User: The target is holo-[acyl-carrier-protein] synthase from Clostridiales bacterium. Numbering runs sequentially along each chain.
Target sequence: MIKGVGLDLCEISRMEGKLTDERFLNRFFTSDEVSYIHSKGKCAAQTLAGLFAAKEALAKALGTGIAFDLKDVSVRHDEAGRPGYTLSGRVEQLAGGDRFHLSVSHDGGMAAAVCIREGQE
Starting nanobody, the first parent sequence: DVQLQESGGGSVQAGGSLTLSCTASGLELEFSNVGWYRQAPGKERELIATIDFIGRTSYKDSVQGRFIITRDNTGDNTKSTVTLQMNRLKPEDTAVYYCNTRDVGTLEQTWGQGTRVTVSS

A model of the two together, with the target as the first chain:
């Protein structure tokens, strides 16, 4: 059963100045996520915007907005490059064992993420 | 100890402009959502403008197009100032103006002491 859906759009240009802002990155992203962002070269800003949108989309799917440490939501990629969530801390407690599906796309200077919260039944 | 300091209030003729500033001690505005509120004599405190921690803004209809909230990350990005540029001021804008911050994640709020704005007809 689908319990929630979250969608977020993030302007890529808004994130360009954040790539060199170590305090921002370390406050809101895990060290693995920061390394991933920096590994993307020219695509680092769109990657950052996509990860940020993914975290916002999850917060919307939960229905709480951002009421937890954003580092408790980690976005990881499988061998095919597909993104997925790893949840810990308070956000894992709020999740209640539900599954969270993620898709990320970017086009036209925007990054978009959708999160689908699926119940256990 | 966390404190917010508003500055830039004063008296101005109708049609004039003022710029209010919000600075902080004991907290990092960079990681907070910031709002400007105002309270006219005998009225409830009302939210008039917001800027979130990544720079997205919103405005109450009564100030839309006249007031501009900005976040200035001058220097090494560890110093943030939030300003409210108030243009085409009206006597109805006469109020005490307050800066409010809400930490992303913890949702902890901090209020300033307020700065008085008086607009003469």
């Amino acid at each position: 059963m689908i319990k929630g859906v979250g969608l977020d759009l993030c302007e890529i240009s808004r994130m360009e100045g954040k790539l060199t802002d170590e305090r921002f990155l370390n406050r809101f992203f895990t060290s693995d996520e920061v390394s991933y962002i920096h590994s993307k070269g020219k695509c680092a800003a769109q990657t950052l915007a996509g990860l940020f949108a993914a975290k916002e989309a999850l917060a919307k799917a939960l229905g709480t907005g951002i009421a937890f440490d954003l580092k408790d939501v980690s976005v990881r990629h499988d061998e095919a490059g597909r993104p997925g969530y790893t949840l810990s801390g308070r956000v894992e407690q709020l999740a209640g064992g539900d599954r969270f599906h993620l898709s990320v796309s970017h086009d036209g200077g925007m990054a978009a993420a959708v999160c689908i919260r699926e119940g256990q039944e | 100890d966390v404190q917010l300091q508003e500055s830039g209030g004063g008296s101005v003729q109708a049609g004039g402009s003022l710029t209010l500033s919000c600075t902080a001690s004991g907290l990092e505005l960079e990681f907070s959502n910031v709002g400007w509120y105002r309270q006219a004599p005998g009225k409830e405190r009302e939210l008039i403008a917001t800027i979130d921690f990544i720079g997205r803004t919103s405005y109450k209809d009564s100030v839309q197009g006249r007031f501009i909230i900005t976040r200035d990350n001058t220097g090494d990005n560890t110093k943030s100032t939030v300003t409210l540029q108030m243009n085409r001021l009206k006597p109805e804008d006469t109020a005490v103006y307050y800066c409010n911050t809400r930490d992303v994640g913890t949702l902890e709020q901090t209020w300033g002491q307020g700065t008085r704005v008086t607009v003469s007809s």
Every structure and binding outcome here is a computer estimate from a modelled interface, not a laboratory measurement. Round one makes two neighbouring CDR2 replacements, G55N and R56Q. How do they fare?

Advisor: Predicted binding is far weaker, so the parent sequence stays. In the parent, the binder's Arg56 forms salt bridges with the target's Asp8 and Glu56 and packs against Arg14, while Gly55 makes a backbone hydrogen bond to Arg14. With both replaced, the model no longer settles on a reliable placement. A likely factor is that Gln56 has no charge to offer those two acids, though Asn55 could share the blame.

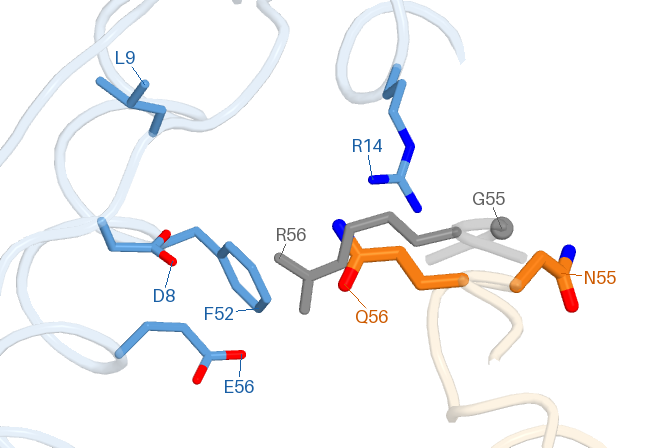
Old side chains are gray, new ones orange and target residues blue: G55N and R56Q near the target's Arg14, Phe52 and Glu56. Dashes in these pictures mark polar contacts in a single prediction; the description keeps to bonds found in a majority of the models.

User: Round two pairs E28D in CDR1 with G105I in CDR3. What is the prediction?

Advisor: The pair is predicted to impair binding severely, and the parent is kept. Glu28 has a salt bridge with the target's Arg23, and Gly105 sits lightly against Ala67 and Phe68. Asp28 keeps the negative charge on a shorter side chain, while Ile105 adds bulk where there was none. Either could plausibly disturb the fit, but the variant's placement is too uncertain to show which.

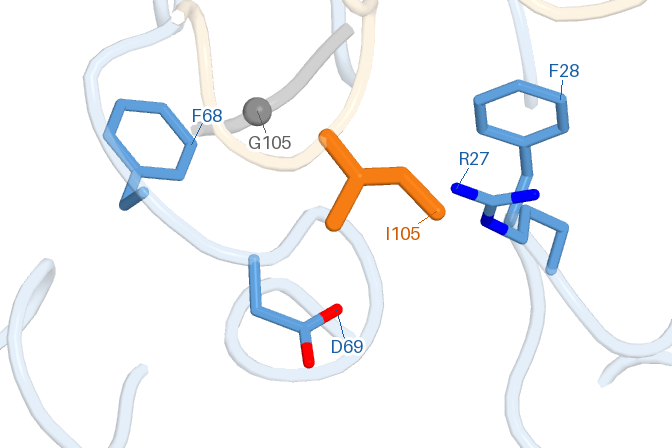
G105I in CDR3, beside the target's Arg27, Phe28 and Phe68.

User: Next, E30Y in CDR1 goes in with R56V in CDR2. Better or worse?

Advisor: It scores far below the parent sequence, which is retained. Glu30 is in a mixed position: it pairs with the target's Arg23 but lies close to Asp21, a like charge. Arg56 holds Asp8 and Glu56. Tyr30 and Val56 are both uncharged, so the probable cost is the loss of charge pairing at two places. No dependable contacts can be read for the variant.

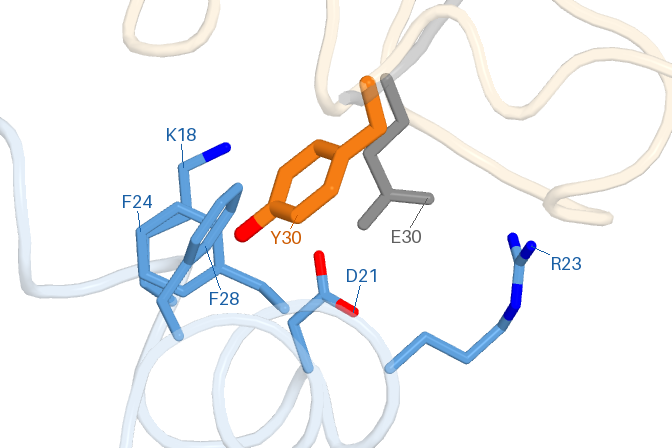
E30Y, laid onto the parent's pose, near the target's Asp21, Arg23 and Phe24.

User: Round four makes four replacements: E30Q and F31L in CDR1, D103E and E108P in CDR3. What happens?

Advisor: The set is expected to hurt binding badly; the parent is unchanged. Phe31 packs against the target's Arg23, Phe24, Arg27 and Phe28, and Asp103 has a salt bridge with Arg27. Glu108 has no lasting contact. Leu31 is smaller and not aromatic, which may weaken that packing, but with four changes and no trustworthy pose, the fault can't be assigned.

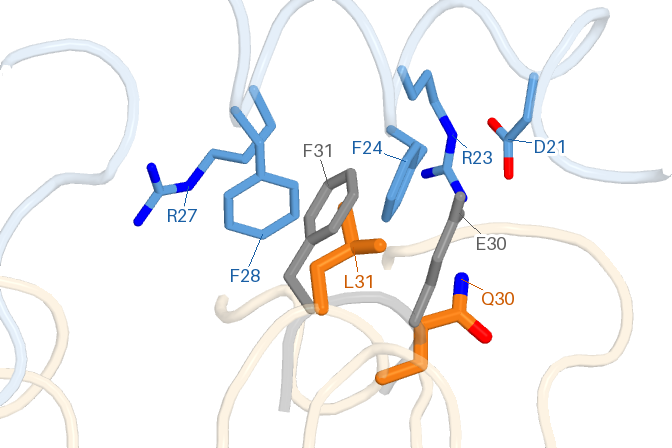
E30Q and F31L near the target's Asp21, Arg23, Phe24 and Phe28.

User: Now F53L in CDR2 and G105F in CDR3. How does that compare?

Advisor: Predicted binding is weaker, though the drop is smaller than in the earlier rounds. The parent holds its place. Phe53 packs among the target's Phe24, Phe28 and Phe52. Leu53 stays greasy but gives up the aromatic ring, a reasonable suspect in an aromatic pocket. Phe105 also puts a large side chain where glycine had been, so the two effects remain tangled.

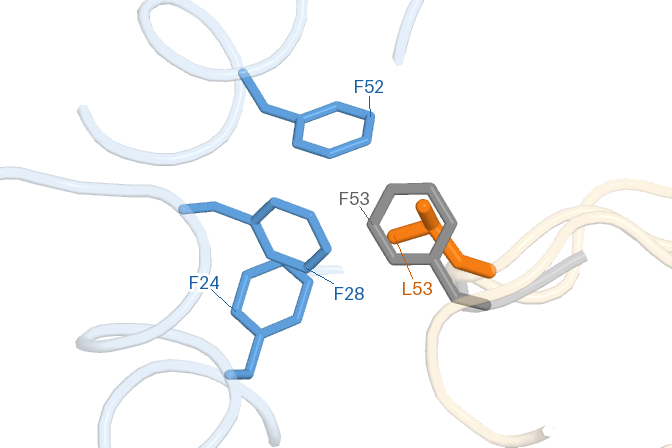
F53L near the target's Phe24, Phe28 and Phe52.

User: Round six combines E28M and F31L in CDR1 with G55R and R56N in CDR2. What does the model say?

Advisor: This is predicted to be far worse than the parent, which carries on. The changes remove the charges that Glu28 and Arg56 use to pair with the target's Arg23 and with Asp8 and Glu56. They also put Arg55 close to the target's Arg14, where like charges would probably repel. The binding pose is again unreliable, so these are suspects rather than proven causes.

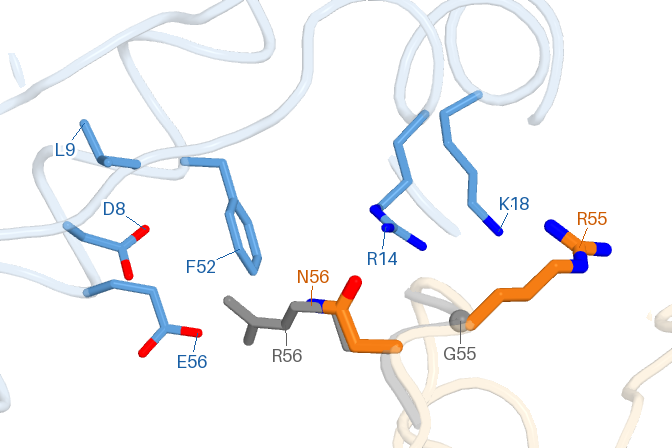
G55R and R56N, laid onto the parent's pose, near the target's Arg14, Lys18 and Glu56.

User: What about F31W in CDR1 with F53D in CDR2?

Advisor: Binding is predicted to suffer heavily, and the parent sequence stands. Trp31 remains aromatic but is larger than Phe31. Asp53 is the more drastic change: it places a negative charge where Phe53 had packed against three target phenylalanines, Phe24, Phe28 and Phe52. That mismatch is the likelier problem, although the rounds don't separate the two.

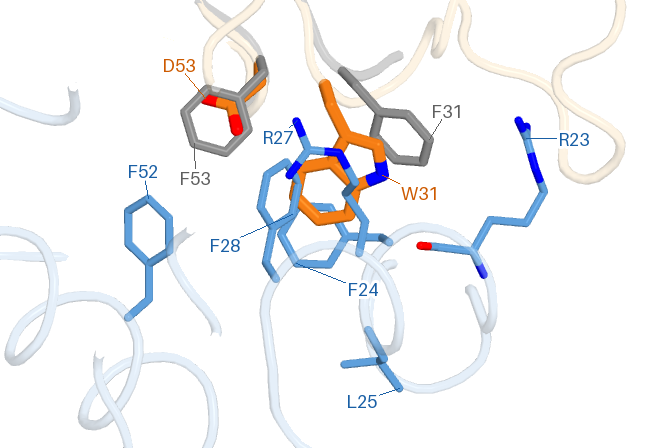
F31W and F53D, laid onto the parent's pose, near the target's Phe24, Phe28 and Phe52.

User: Round eight is gentler in size: F31Y, I54V, V104T and L107V. Does the parent change?

Advisor: No; the variant scores far below it. Ile54 packs on the target's Met15, Phe24 and Phe52 and makes a backbone hydrogen bond to Arg14. Val104 touches Phe28, and Leu107 touches Ala67. The replacements trim or add polarity to several greasy contacts at once, which may add up, but the model gives no firm pose to confirm it.

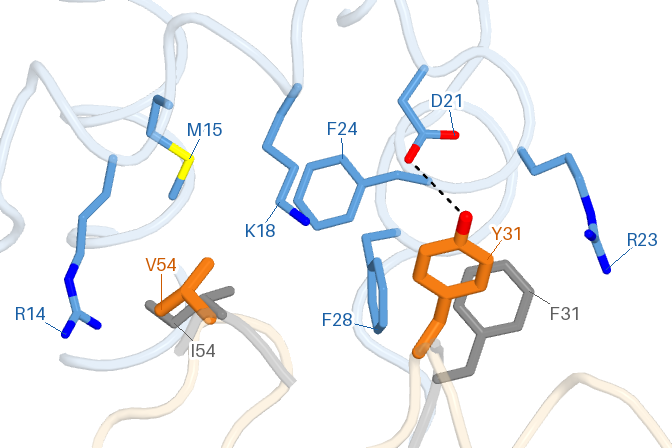
F31Y and I54V near the target's Arg14, Met15, Phe24 and Phe28.

User: Round nine stays in CDR3, with R102E and D103E. What is predicted?

Advisor: Predicted binding is stronger, and this variant becomes the parent sequence. The contacts are surprising: Glu103 loses Asp103's salt bridge with the target's Arg27, and residue 102 has no steady contact before or after. Elsewhere, Gly105 gains backbone-to-backbone hydrogen bonds with Ile66 and Phe68, while Phe53 gives up Phe24 and picks up Ile66. Those new bonds may outweigh the lost salt bridge, but neither replacement can be credited alone.

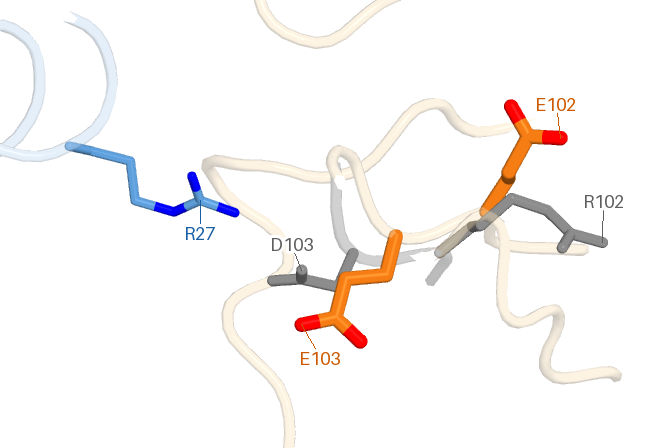
R102E and D103E near the target's Arg27.

User: On that new parent, F53H and R56K are tried together in CDR2. The outcome?

Advisor: Far weaker predicted binding, so the parent stays. Phe53 now packs on the target's Phe28, Phe52 and Ile66, and Arg56 still bridges Asp8 and Glu56. His53 is aromatic but more polar, which may suit this greasy surface poorly. Lys56 keeps the positive charge, so loss of charge can't explain the result at that position, and the variant's pose is unclear.

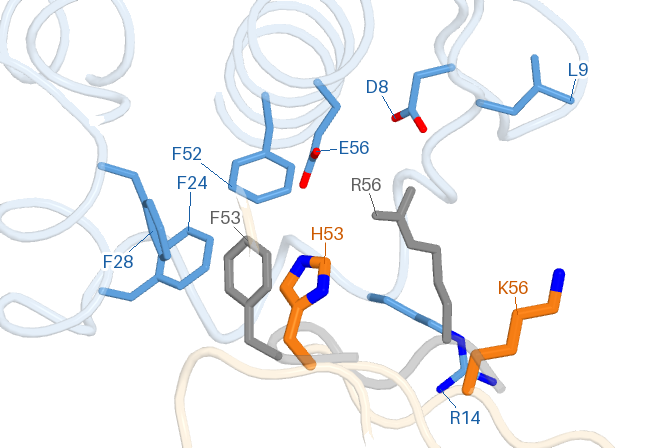
F53H and R56K near the target's Asp8, Phe28, Phe52 and Glu56.

User: Round eleven enlarges one ring, F53W, and adds V104M in CDR3. Does extra size help?

Advisor: Not here: the variant scores below the parent, which remains. Yet Trp53 touches more of the target, packing on Phe24, Phe28, Phe52, Ile66 and Leu70 and hydrogen-bonding to Glu56. Met104 packs on Phe28 and Ile66. Against that, Ile54 loses its backbone hydrogen bond to Arg14, and Gly105 loses its bond with Phe68. These losses may matter, but the contacts don't clearly explain the ranking.

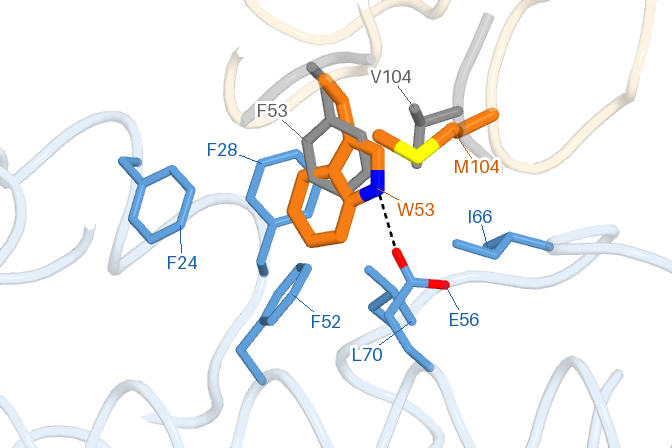
F53W and V104M near the target's Phe28, Phe52, Glu56 and Leu70.

User: Next come G55D and S58K, both in CDR2. Up or down?

Advisor: Up: the pair is predicted to improve binding and becomes the parent sequence. Asp55 lies lightly against the target's Arg14 and Lys18, where a negative charge should be welcome. Lys58 has no steady contact, as was true of Ser58. Phe53 also gains Leu70, and Ile54 gains Lys18. Asp55 is the more natural explanation, but it was not tested alone.

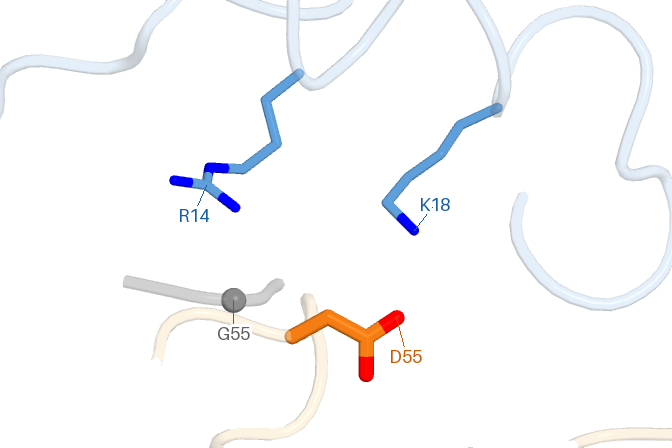
G55D near the target's Arg14 and Lys18.

User: Round thirteen swaps in close relatives, F53Y and D55E. What changes?

Advisor: Very little: predicted binding is about level, so the parent is kept. Tyr53 retains Phe53's packing on the target's Phe28, Phe52, Ile66 and Leu70 and adds a hydrogen bond to Glu56. Glu55 touches Arg14 but no longer Lys18, and Ile54 also leaves Lys18. Similar chemistry at both positions fits the small effect, though a gain and a loss could be cancelling.

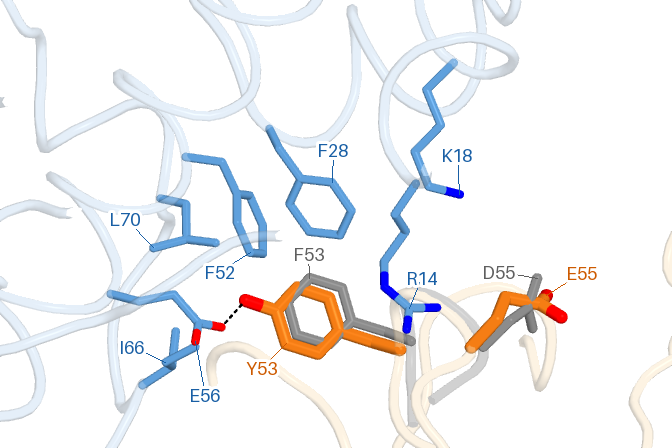
F53Y and D55E near the target's Arg14, Lys18, Phe52 and Glu56.

User: Now four together: E30Q, F31L and S32Y in CDR1, with L107G in CDR3. Where does this land?

Advisor: Above the parent sequence, whose place it takes. Leu31 keeps only the target's Phe24 from Phe31's four partners, Gln30 gives up the salt bridge with Arg23 but also the like charge near Asp21, and Gly107 drops Leu107's packing on Ile66 and Ala67. Tyr32 makes no steady contact. In return, Asp55 now forms a salt bridge with Lys18, and Glu28 packs on Arg23. Better charge matching is a plausible reason, but no single replacement earns the credit.

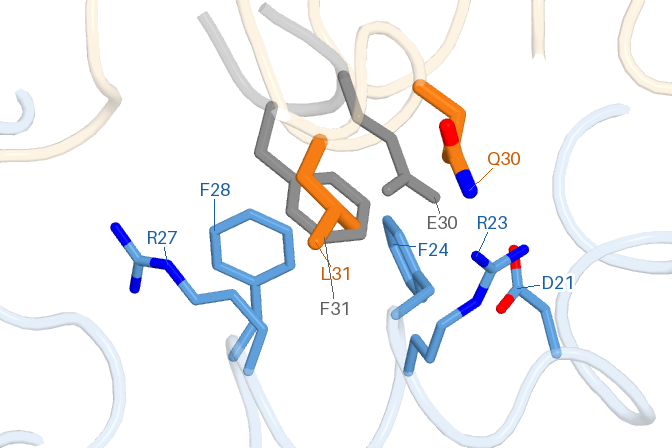
E30Q and F31L near the target's Asp21, Arg23, Phe24 and Phe28.

User: Round fifteen tries L31M, D55E, R56S and V104A. How does it do?

Advisor: It is expected to bind far worse, and the parent remains. The nanobody shifts to a different pose. Ser56 has no steady contact, whereas Arg56 had packed on the target's Arg14 and bridged Glu56. Glu55 loses the salt bridge with Lys18 and the backbone bond to Arg14. Met31 finds new neighbours, including Phe28 and Leu70, and Ala104 moves to Phe52. Lost charge pairing probably contributes.

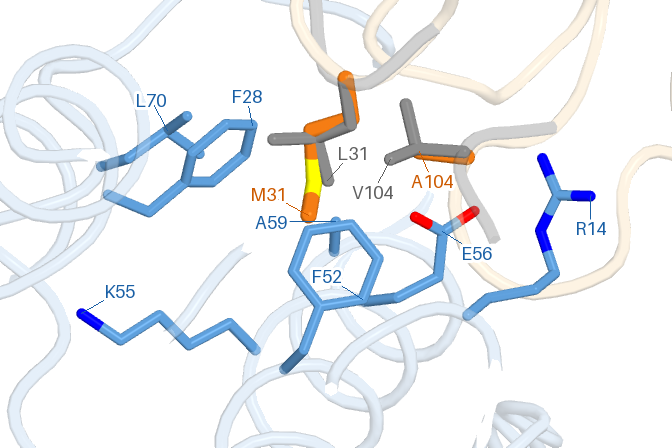
L31M and V104A, with the old binder laid onto the new pose, near the target's Phe28, Phe52, Glu56 and Leu70.

User: Then L29I and Y32K in CDR1, F53P in CDR2 and E103D in CDR3?

Advisor: Predicted binding falls sharply; the parent is kept. Asp103 regains the salt bridge with the target's Arg27, and Arg56 exchanges Glu56 for Asp8, yet neither rescues the variant. Pro53 keeps only Phe28 from Phe53's five packing partners, losing Phe24, Phe52, Ile66 and Leu70, though its backbone bonds to Lys18. Losing the aromatic ring is the likeliest cost. Residues 29 and 32 lack steady contacts throughout.

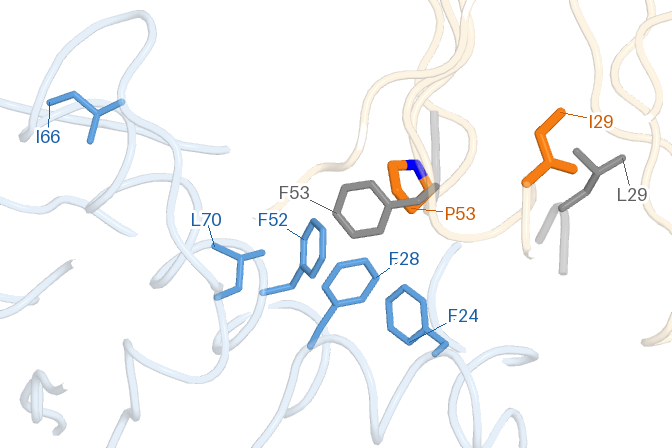
L29I and F53P near the target's Phe24, Phe28, Phe52 and Leu70.

User: And L31G, F53L, D55L and R56M?

Advisor: Much weaker predicted binding, so the parent sequence is unchanged. The set strips away the charges of Asp55 and Arg56, which pair with the target's Lys18 and Glu56, and shrinks the greasy side chains at 31 and 53. Losing both kinds of contact together is a sensible explanation, but the model offers no confident arrangement to check.

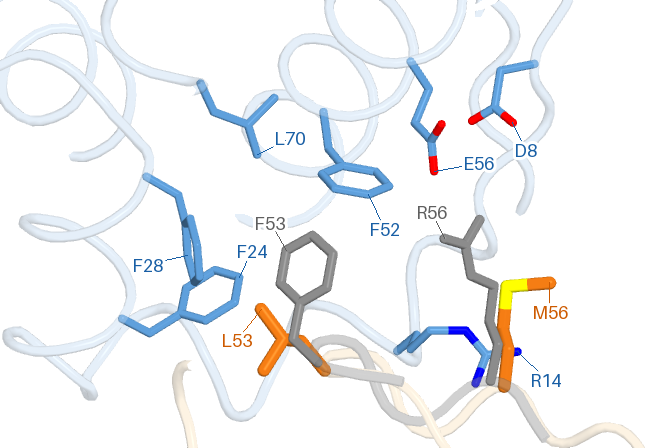
F53L and R56M, laid onto the parent's pose, near the target's Arg14, Phe24, Phe52 and Glu56.

User: Which sequence is best overall, and what does this target want from a binder?

Advisor: The best is the round-fourteen variant, predicted to bind far better than the starting nanobody. It carries E30Q, F31L, S32Y, G55D, S58K, R102E, D103E and L107G.
Final sequence: DVQLQESGGGSVQAGGSLTLSCTASGLELQLYNVGWYRQAPGKERELIATIDFIDRTKYKDSVQGRFIITRDNTGDNTKSTVTLQMNRLKPEDTAVYYCNTEEVGTGEQTWGQGTRVTVSS

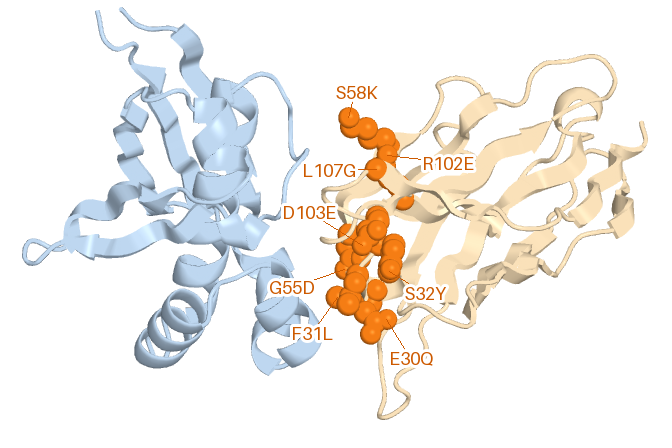
The whole final complex, with the target pale blue, the nanobody pale orange and the side chains that differ from the start shown as orange spheres.

The predictions favor a greasy centre ringed by matched charges. At binder position 53, they favor a flat aromatic: Phe fills the patch formed by the target's Phe24, Phe28, Phe52, Ile66 and Leu70, and Tyr was about level when paired with D55E. Leu, Asp, His, Pro and Trp all came in losing sets, so extra size isn't a sure gain. Ile54 and Val104 support this centre, and every set that changed either one lost.

Around it, Arg56 suits the target's acidic Glu56 and, in some poses, Asp8. All six alternatives tried there sat in far weaker sets, even Lys, though always with partners. An acid at 55 suits Arg14 and Lys18: Asp arrived with a gain, while Asn, Arg and Leu came in losing sets. Glu was level once and part of a large loss later. Glu28 is worth keeping opposite Arg23.

Some positions depend on their surroundings. E30Q and F31L appear in both a losing and a winning set, so neither is good or bad in itself. At 103, the salt bridge with Arg27 appears dispensable. Gly105 is best left small, since its backbone reaches Phe68 and both bulky replacements came in losing sets. Above all, avoid placing charge in the aromatic patch, positive charge beside Arg14, or uncharged side chains where Arg56 meets the target's acids.